# Refining an Antibody Interface with YibL

The target is the uncharacterized protein YibL from Escherichia coli O6:H1: MKEVEKNEIKRLSDRLDAIRHQQADLSLVEAADKYAELEKEKATLEAEIARLREVHSQKLSKEAQKLMKMPFQRAITKKEQADMGKLKKSVRGLVVVHPMTALGREMGLQEMTGFSKTAF

The starting antibody Fv has a heavy chain (HC) and a light chain (LC), each numbered sequentially: VH: QVQLVQSGAEVKKPGSSVKVSCKASGGNFNSYTISWVRQAPGQGLEYLGYIAVKYDFTRYNQKFKGRVTITADKSTSTAYMELSSLRSEDTAVYYCARSVPGFGSINELDYWGQGTMVTVSS VL: DVVMTQSPLSLPVTLGQPASISCRSSQSLEDFYFINLLYWFQQRPGQSPRRLIYKVSSRDSGVPDRFSGSGSGTDFTLKISRVEAEDVGVYYCMQNLQDLTTFGQGTKLEIK

Modelled complex:
Amino acid sequence: MKEVEKNEIKRLSDRLDAIRHQQADLSLVEAADKYAELEKEKATLEAEIARLREVHSQKLSKEAQKLMKMPFQRAITKKEQADMGKLKKSVRGLVVVHPMTALGREMGLQEMTGFSKTAF
Amino acid sequence: QVQLVQSGAEVKKPGSSVKVSCKASGGNFNSYTISWVRQAPGQGLEYLGYIAVKYDFTRYNQKFKGRVTITADKSTSTAYMELSSLRSEDTAVYYCARSVPGFGSINELDYWGQGTMVTVSS
Amino acid sequence: DVVMTQSPLSLPVTLGQPASISCRSSQSLEDFYFINLLYWFQQRPGQSPRRLIYKVSSRDSGVPDRFSGSGSGTDFTLKISRVEAEDVGVYYCMQNLQDLTTFGQGTKLEIK
Repeated sequence: MKEVEKNEIKRLSDRLDAIRHQQADLSLVEAADKYAELEKEKATLEAEIARLREVHSQKLSKEAQKLMKMPFQRAITKKEQADMGKLKKSVRGLVVVHPMTALGREMGLQEMTGFSKTAF
Repeated sequence: QVQLVQSGAEVKKPGSSVKVSCKASGGNFNSYTISWVRQAPGQGLEYLGYIAVKYDFTRYNQKFKGRVTITADKSTSTAYMELSSLRSEDTAVYYCARSVPGFGSINELDYWGQGTMVTVSS
Repeated sequence: DVVMTQSPLSLPVTLGQPASISCRSSQSLEDFYFINLLYWFQQRPGQSPRRLIYKVSSRDSGVPDRFSGSGSGTDFTLKISRVEAEDVGVYYCMQNLQDLTTFGQGTKLEIK
């Protein structure tokens, strides 16, 4: 990857983070239009970062690749999150990835997501 | 305009527990992670763990596993850290710090509370 | 765990002169988007830590431009181009490649 392209990803990432901090500090009641405008800009920046990453042929980790190949993938419901032990016992081989973990960030997850070879 | 205000200093005996609060204002608490960091007198910074408020998701430094509990109350915009089985080595200033999860990073600690001194002595 | 090692641990500097602080990580801090997740904090005497620099080289709001950060992979540097009296304190590097962060030992900057 050329240094110029790495610098562009960083620039976009910094702008994205600035938007996220700005949104985190806004009152949704008083600034709903501004918040929505920032959401639109954020989506554009996220798409451009994803495009730049793909152009440079960056490979996901072996673990991420393995999970993405699983035939059954879905968000874990709030009811299921309240009793994860029950879900894990009922679905053999279930892998749950939280979006805040390194793996979840790598995979671009927005919600806690389950991956399995069997339907659930 | 974001503020993190922590509870006041505490003096505790060995074997007891302490619970420090961290009240956030001026922003969207649900979008934060709240991290806890301590500093023994004359020493460096030591990370205890965090809570991602939106998910009620916690992670703890293994060194403190079993003794540290981090919680958040969304209705009062307040995070809590409880440290149990206190020892004299736990004497430190305890800080909360806010992060807004960003692209590729989660706990960047961009705003800090004022600190809470916890003294453990017999 | 990612181990962060700072040098020097004590840094006496003459007012108006440059200062340089090194931070080395036990593994690369570059993520899958080629962003190095390395941060610098300043703690003035009696105060809470304050973030100065995020993602290697980006200054936080209100941080003077005499502070600059550089580096990649495992080797990072914080520079102060001309040290002022208000710069006295302890400086920490921190990684957030892992969600559980780790700090360097700190570098105490003093005016000699």

All structures and binding outcomes here are computed predictions, and none comes from an experiment.

## The HC CDR3 loop and its partners

Variant 1 changes V to K at HC position 100, where the valine rests against target R20, H21 and A24. It is expected to be a weaker binder than the parent sequence, meaning the best design so far. No reliable binding arrangement emerges, but a long, positive side chain probably suits a snug site beside an arginine poorly.

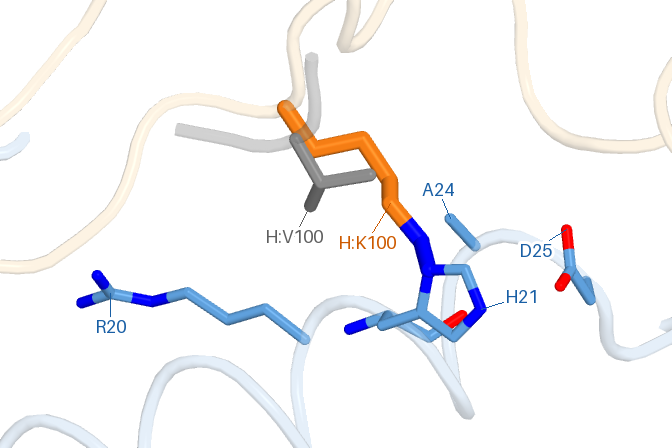
V to K at HC position 100 near target R20, H21, A24 and D25, with the old side chain gray, the new one orange and target residues blue. Each close-up shows one of several predicted models, with close polar atoms joined by dashes; the description keeps to bonds found in a majority of the models.

Variant 2 pairs F to P at HC position 103 with F to Y at LC position 32. The HC phenylalanine touches target L16 and I49, and the LC one target R53 and E106. Predicted binding is about the same, so the parent sequence stays. The proline meets target R20, while the tyrosine hydrogen-bonds to target R53 and reaches L60. LC Y33 loses its hold on target I49 and R53, so gains and losses may cancel.

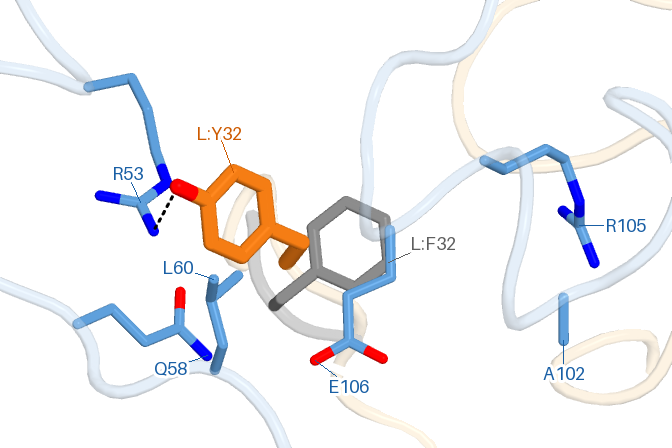
F to Y at LC position 32, with target R53, L60 and E106.

Variant 3 combines P to W at HC position 101, I to V at HC 106, E to Y at HC 108 and L to E at LC 97. The proline and isoleucine both touch target M100, and the isoleucine also meets target R105, which the leucine grazes. HC E108 lies near the like-charged target D17. The set is expected to hurt greatly. Its placement is too uncertain to explain why, though tryptophan may crowd the surface around target M100.

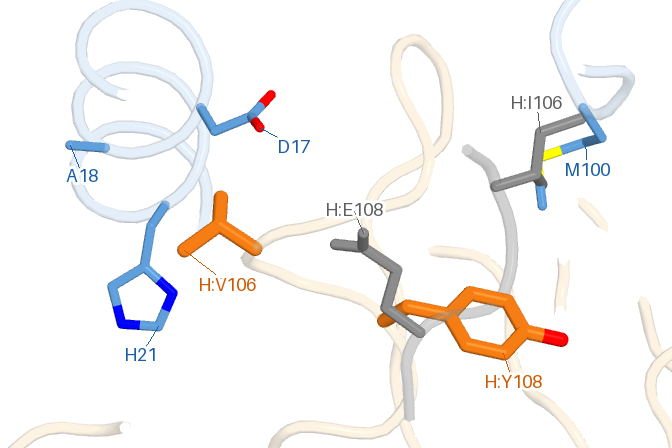
I to V at HC position 106 and E to Y at HC 108 near target D17, H21 and M100, with the old binder overlaid on the new pose.

Variant 4 makes F to D at HC position 103, beside target L16 and I49, and D to L at HC 110, which hydrogen-bonds to target H21. A weaker binder is expected, with no dependable geometry. Either replacement could be responsible: one puts charge against a hydrophobic patch, and the other removes a polar partner for histidine.

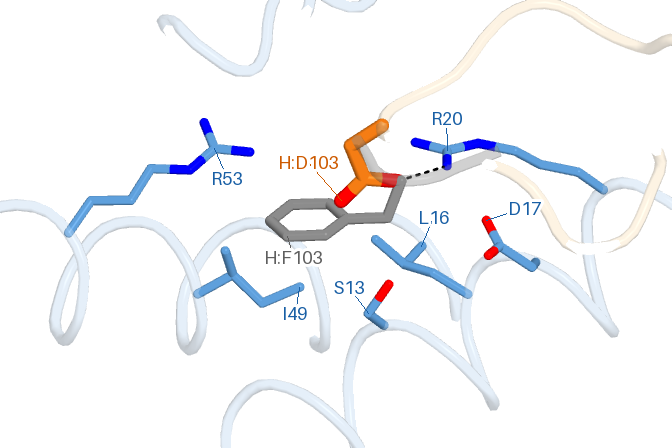
F to D at HC position 103, with target L16, D17, R20 and I49.

## The loops around target M100 and A24

Variant 5 carries N to T at HC position 28, Y to F at HC 55, E to S at HC 108 and S to D at LC 57. The asparagine bonds to the target backbone at Q23, A24 and L26, and the tyrosine covers target H98, P99 and M100. The glutamate sits near target D17, and LC S57 brushes target K10. Together the replacements are expected to hurt. New contacts cannot be assigned, so losing the asparagine's side-chain hydrogen bonds is only one possible cause.

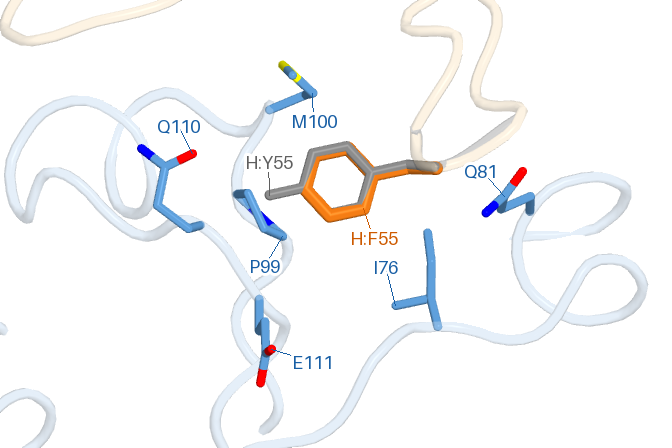
Y to F at HC position 55 near target P99, M100 and Q110, with the old binder superimposed on the new pose.

Variant 6 introduces F to Q at HC position 57, which lies against target H98 and M100, and N to W at LC 96, which skims target R105. Little change in binding is expected, and neither is kept. The antibody shifts, with the glutamine bonding to the backbone of target L109 and the tryptophan meeting target M100. HC A52 loses target M100 and HC Y55 loses target H98, suggesting an exchange of comparable contacts.

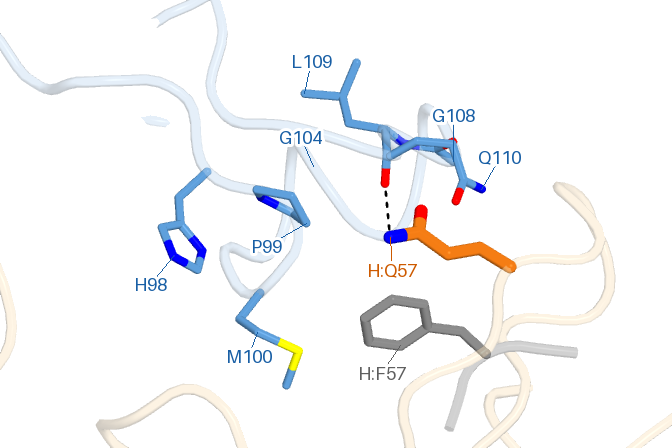
F to Q at HC position 57, with target H98, M100, G108 and L109.

Variant 7 changes V to H at HC position 100, again at target R20, H21 and A24. This is expected to hurt, and the complex is poorly defined. Both lysine and histidine are larger and more polar than valine, so the site seems to prefer a compact hydrophobic residue.

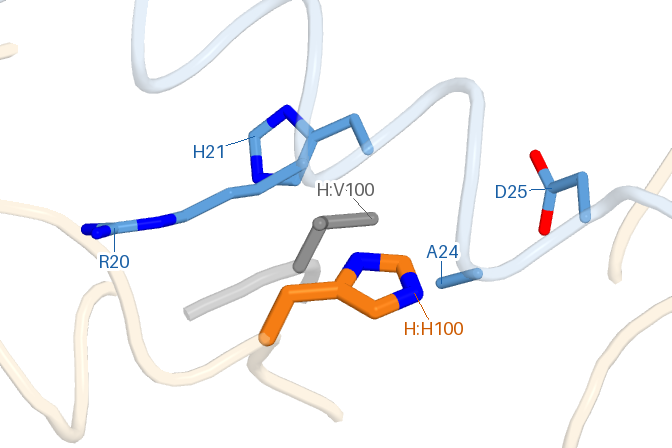
V to H at HC position 100, with target R20, H21, A24 and D25.

## Salt bridges and aromatic contacts

Variant 8 brings together R to F at HC position 98, I to W at HC 106, F to Q at LC 34 and L to Q at LC 37. The arginine forms a salt bridge with target D25, and the isoleucine touches target M100 and R105. LC F34 meets target M1, K6 and Q58, while the leucine has no lasting contact. A much weaker binder is expected, without a trustworthy structure. Losing a charge pair, adding bulk and removing an aromatic contact could all contribute.

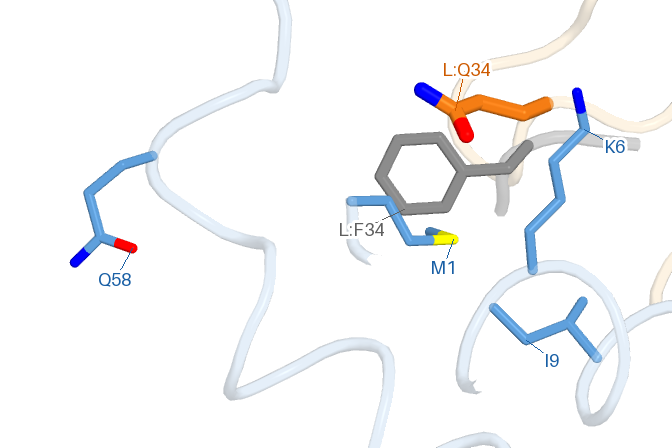
F to Q at LC position 34, with target M1, K6, I9 and Q58.

Variant 9 makes Y to W at HC position 55, F to Y at LC 32, K to E at LC 55 and N to E at LC 96. HC Y55 covers target H98 through M100, LC F32 meets target R53 and E106, and the asparagine grazes target R105. The lysine touches target K10, hydrogen-bonds to S13 and pairs with D17. The combination is expected to hurt badly, and no clear docking results. Charge reversal beside target D17 is a plausible cause, although it is not tested alone.

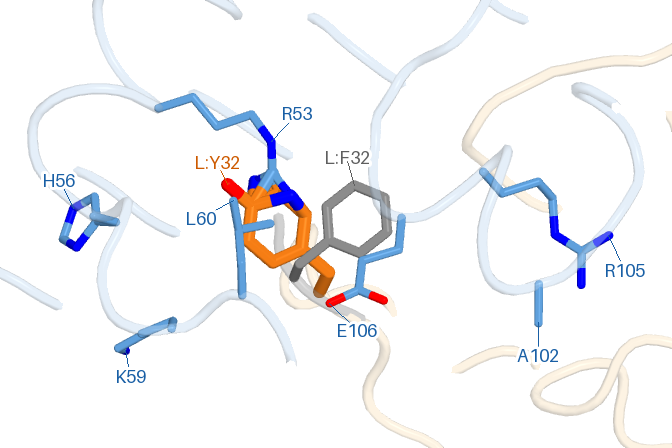
F to Y at LC position 32, with target R53, L60, R105 and E106.

Variant 10 changes only Y to S at HC position 55, over target H98, P99 and M100. It is expected to be a weaker binder, though with some doubt. Serine keeps just a faint contact with target H98. HC F57 gains target T101 and M112, but LC contacts with target K6, S13 and I49 disappear. A small side chain probably cannot replace the ring's broad surface.

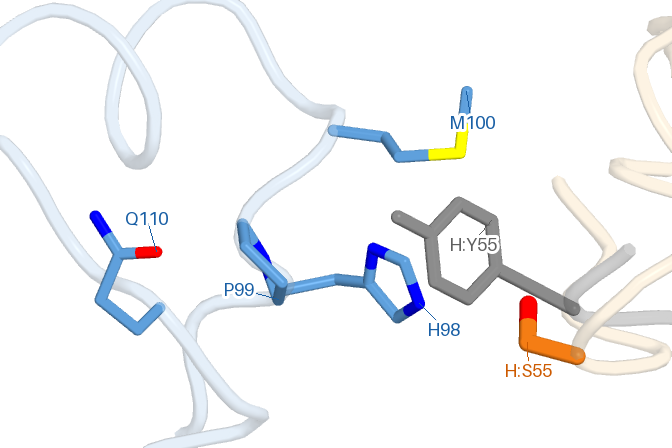
Y to S at HC position 55, with target H98, P99, M100 and Q110.

Variant 11 combines Y to F at HC position 55, G to I at HC 104, F to Y at LC 32 and S to T at LC 58. The original rings meet target H98 through M100 and target R53 and E106, respectively. The glycine backbone bonds to target R105, and the serine to target K10 and D14. Weaker binding is expected, with the arrangement unresolved. Isoleucine might disturb a turn that needs glycine, but the other replacements could also matter.

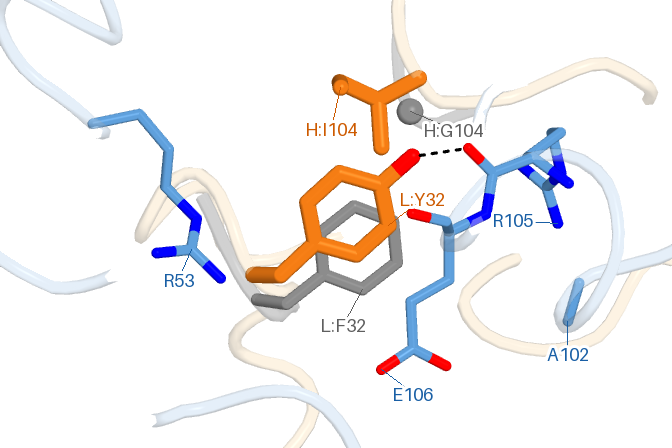
F to Y at LC position 32 and G to I at HC 104, with target R53, A102, R105 and E106.

## The HC CDR2 edge and the LC CDR1 loop

Variant 12 changes R to S at HC position 59, where arginine only just reaches target T101. This is expected to help, and the variant becomes the parent sequence. Serine makes no persistent contact, but LC D99 gains a hydrogen bond to the backbone of target A102. The benefit may be indirect, with the shorter side chain letting a neighboring loop settle.

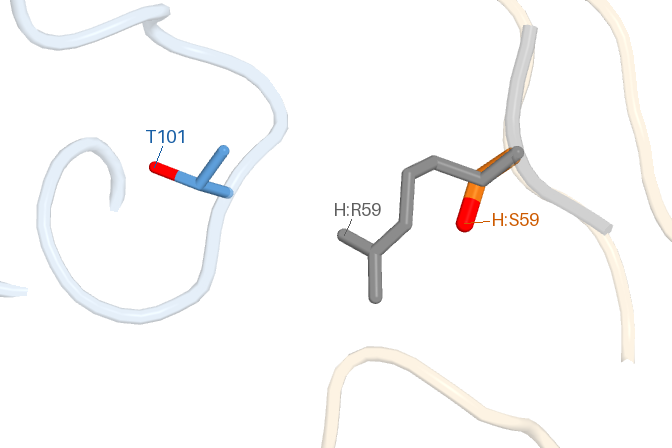
R to S at HC position 59, with target T101.

Variant 13 makes D to N at LC position 31 and F to Y at LC 32. The aspartate has no stable target partner, while the phenylalanine now touches target L60 and E106 and bonds through its backbone to target R53. The pair is expected neither to help nor to hurt, and is dropped. Asparagine remains unengaged, and tyrosine keeps the backbone bond while lying against target R53 and E106. A salt bridge forms between HC K54 and target E111 as the one between HC R98 and target D25 breaks, perhaps an even trade.

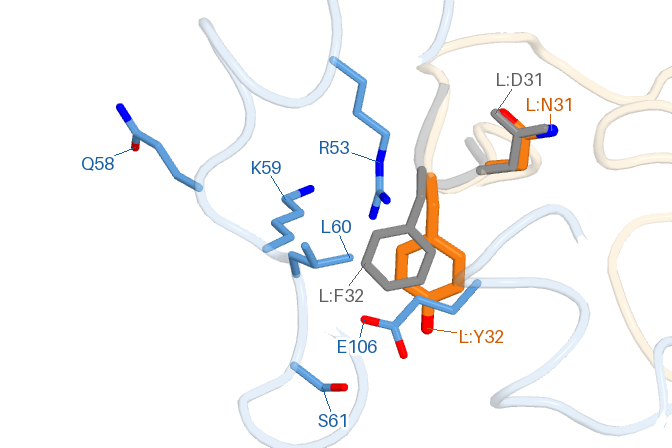
D to N at LC position 31 and F to Y at LC 32, with target R53, Q58, L60 and E106.

Variant 14 makes S to R at HC position 59, F to L at HC 103, F to Y at LC 32 and N to S at LC 96. HC S59 has no regular contact, and HC F103 touches target L16, E46 and I49. LC F32 engages target R53, L60 and E106, and the asparagine brushes target R105. This variant is expected to be a stronger binder and becomes the parent sequence, undoing the replacement from variant 12.

Leucine retains target L16 and I49, tyrosine lies against target Q58 and L60, and HC Y50 gains a bond to the backbone of target M100. The restored arginine grazes target T101, and LC S96 has no consistent partner. Leucine may fit the hydrophobic patch more easily, but no replacement is isolated, and the same tyrosine appears in variants with no predicted gain.

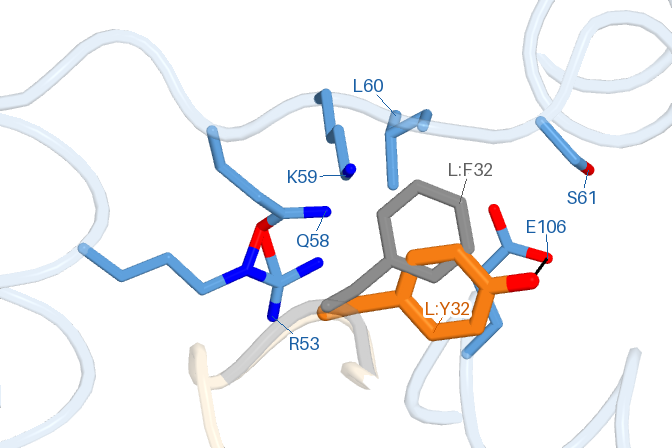
F to Y at LC position 32, with target R53, Q58, K59 and L60.

## The target helix from K10 to H21

Variant 15 pairs S to D at LC position 57, in light contact with target K10, with T to A at LC 101, which has no sustained contact. Binding is expected to stay about level, so the parent sequence stands. Aspartate forms a salt bridge with target K10 but also approaches target D14, so repulsion may offset attraction. Alanine stays unengaged.

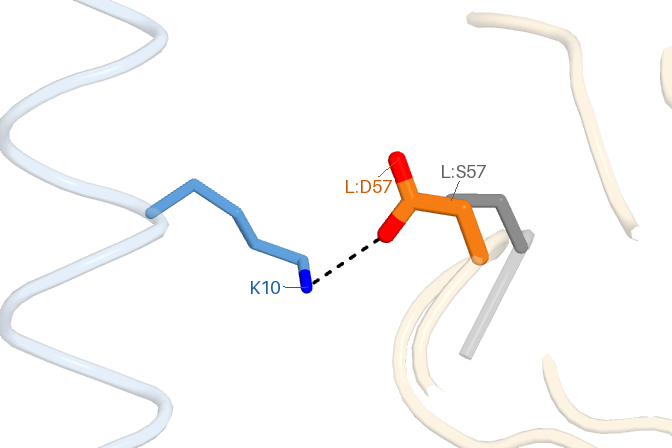
S to D at LC position 57, with target K10.

Variant 16 makes E to D at HC position 108, near the negative target D17, and again T to A at LC 101, outside the steady contacts. The pair is expected to help, and both are kept. Aspartate hydrogen-bonds to target H21 and is not close to D17, while alanine again finds no partner. LC K55 gains a salt bridge with target D14 and a bond to the backbone of target S13. Shortening the acid plausibly relieves repulsion, though a contribution from alanine cannot be excluded.

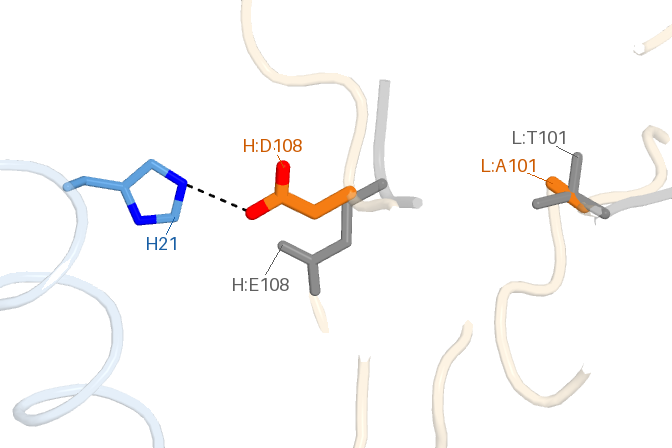
E to D at HC position 108 and T to A at LC 101, with target H21.

## The whole interface

Variant 16 is the best design overall: VH: QVQLVQSGAEVKKPGSSVKVSCKASGGNFNSYTISWVRQAPGQGLEYLGYIAVKYDFTRYNQKFKGRVTITADKSTSTAYMELSSLRSEDTAVYYCARSVPGLGSINDLDYWGQGTMVTVSS VL: DVVMTQSPLSLPVTLGQPASISCRSSQSLEDYYFINLLYWFQQRPGQSPRRLIYKVSSRDSGVPDRFSGSGSGTDFTLKISRVEAEDVGVYYCMQSLQDLATFGQGTKLEIK

It differs from the start by F to L at HC position 103, E to D at HC 108, F to Y at LC 32, N to S at LC 96 and T to A at LC 101. It is expected to be a far stronger binder than the starting design, and its interface is predicted with moderate confidence.

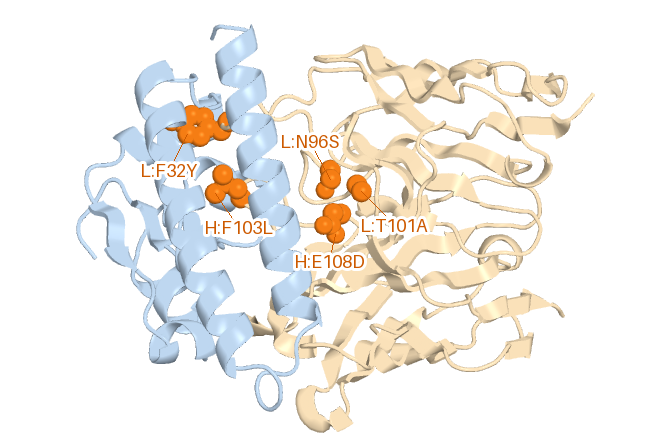
The final complex, with the target pale blue, the binder pale orange and side chains that differ from the start shown as orange spheres.

Along the target surface from K6 to D25, the predictions favor carefully placed charges: LC E30 by target K6, LC K55 by target D14 and D17, and HC R98 by target D25. Short acids at HC 108 and 110 suit target H21. The clearest single-position evidence supports a compact valine at HC 100.

Around target M100, the favored design keeps aromatic HC Y55 and F57 together with the smaller, nonpolar HC A52, P101 and I106. HC L103 and LC Y33 cover target I49, while the rings of LC Y32 and F34 spread over the target stretch from R53 to L60.

The predictions argue against larger polar residues at HC 100 and, less firmly, against a small residue at HC 55. Combined replacements also suggest avoiding broken salt bridges, extra bulk at HC 101, 104 and 106, charge at HC 103, and acids close to target D14 or D17.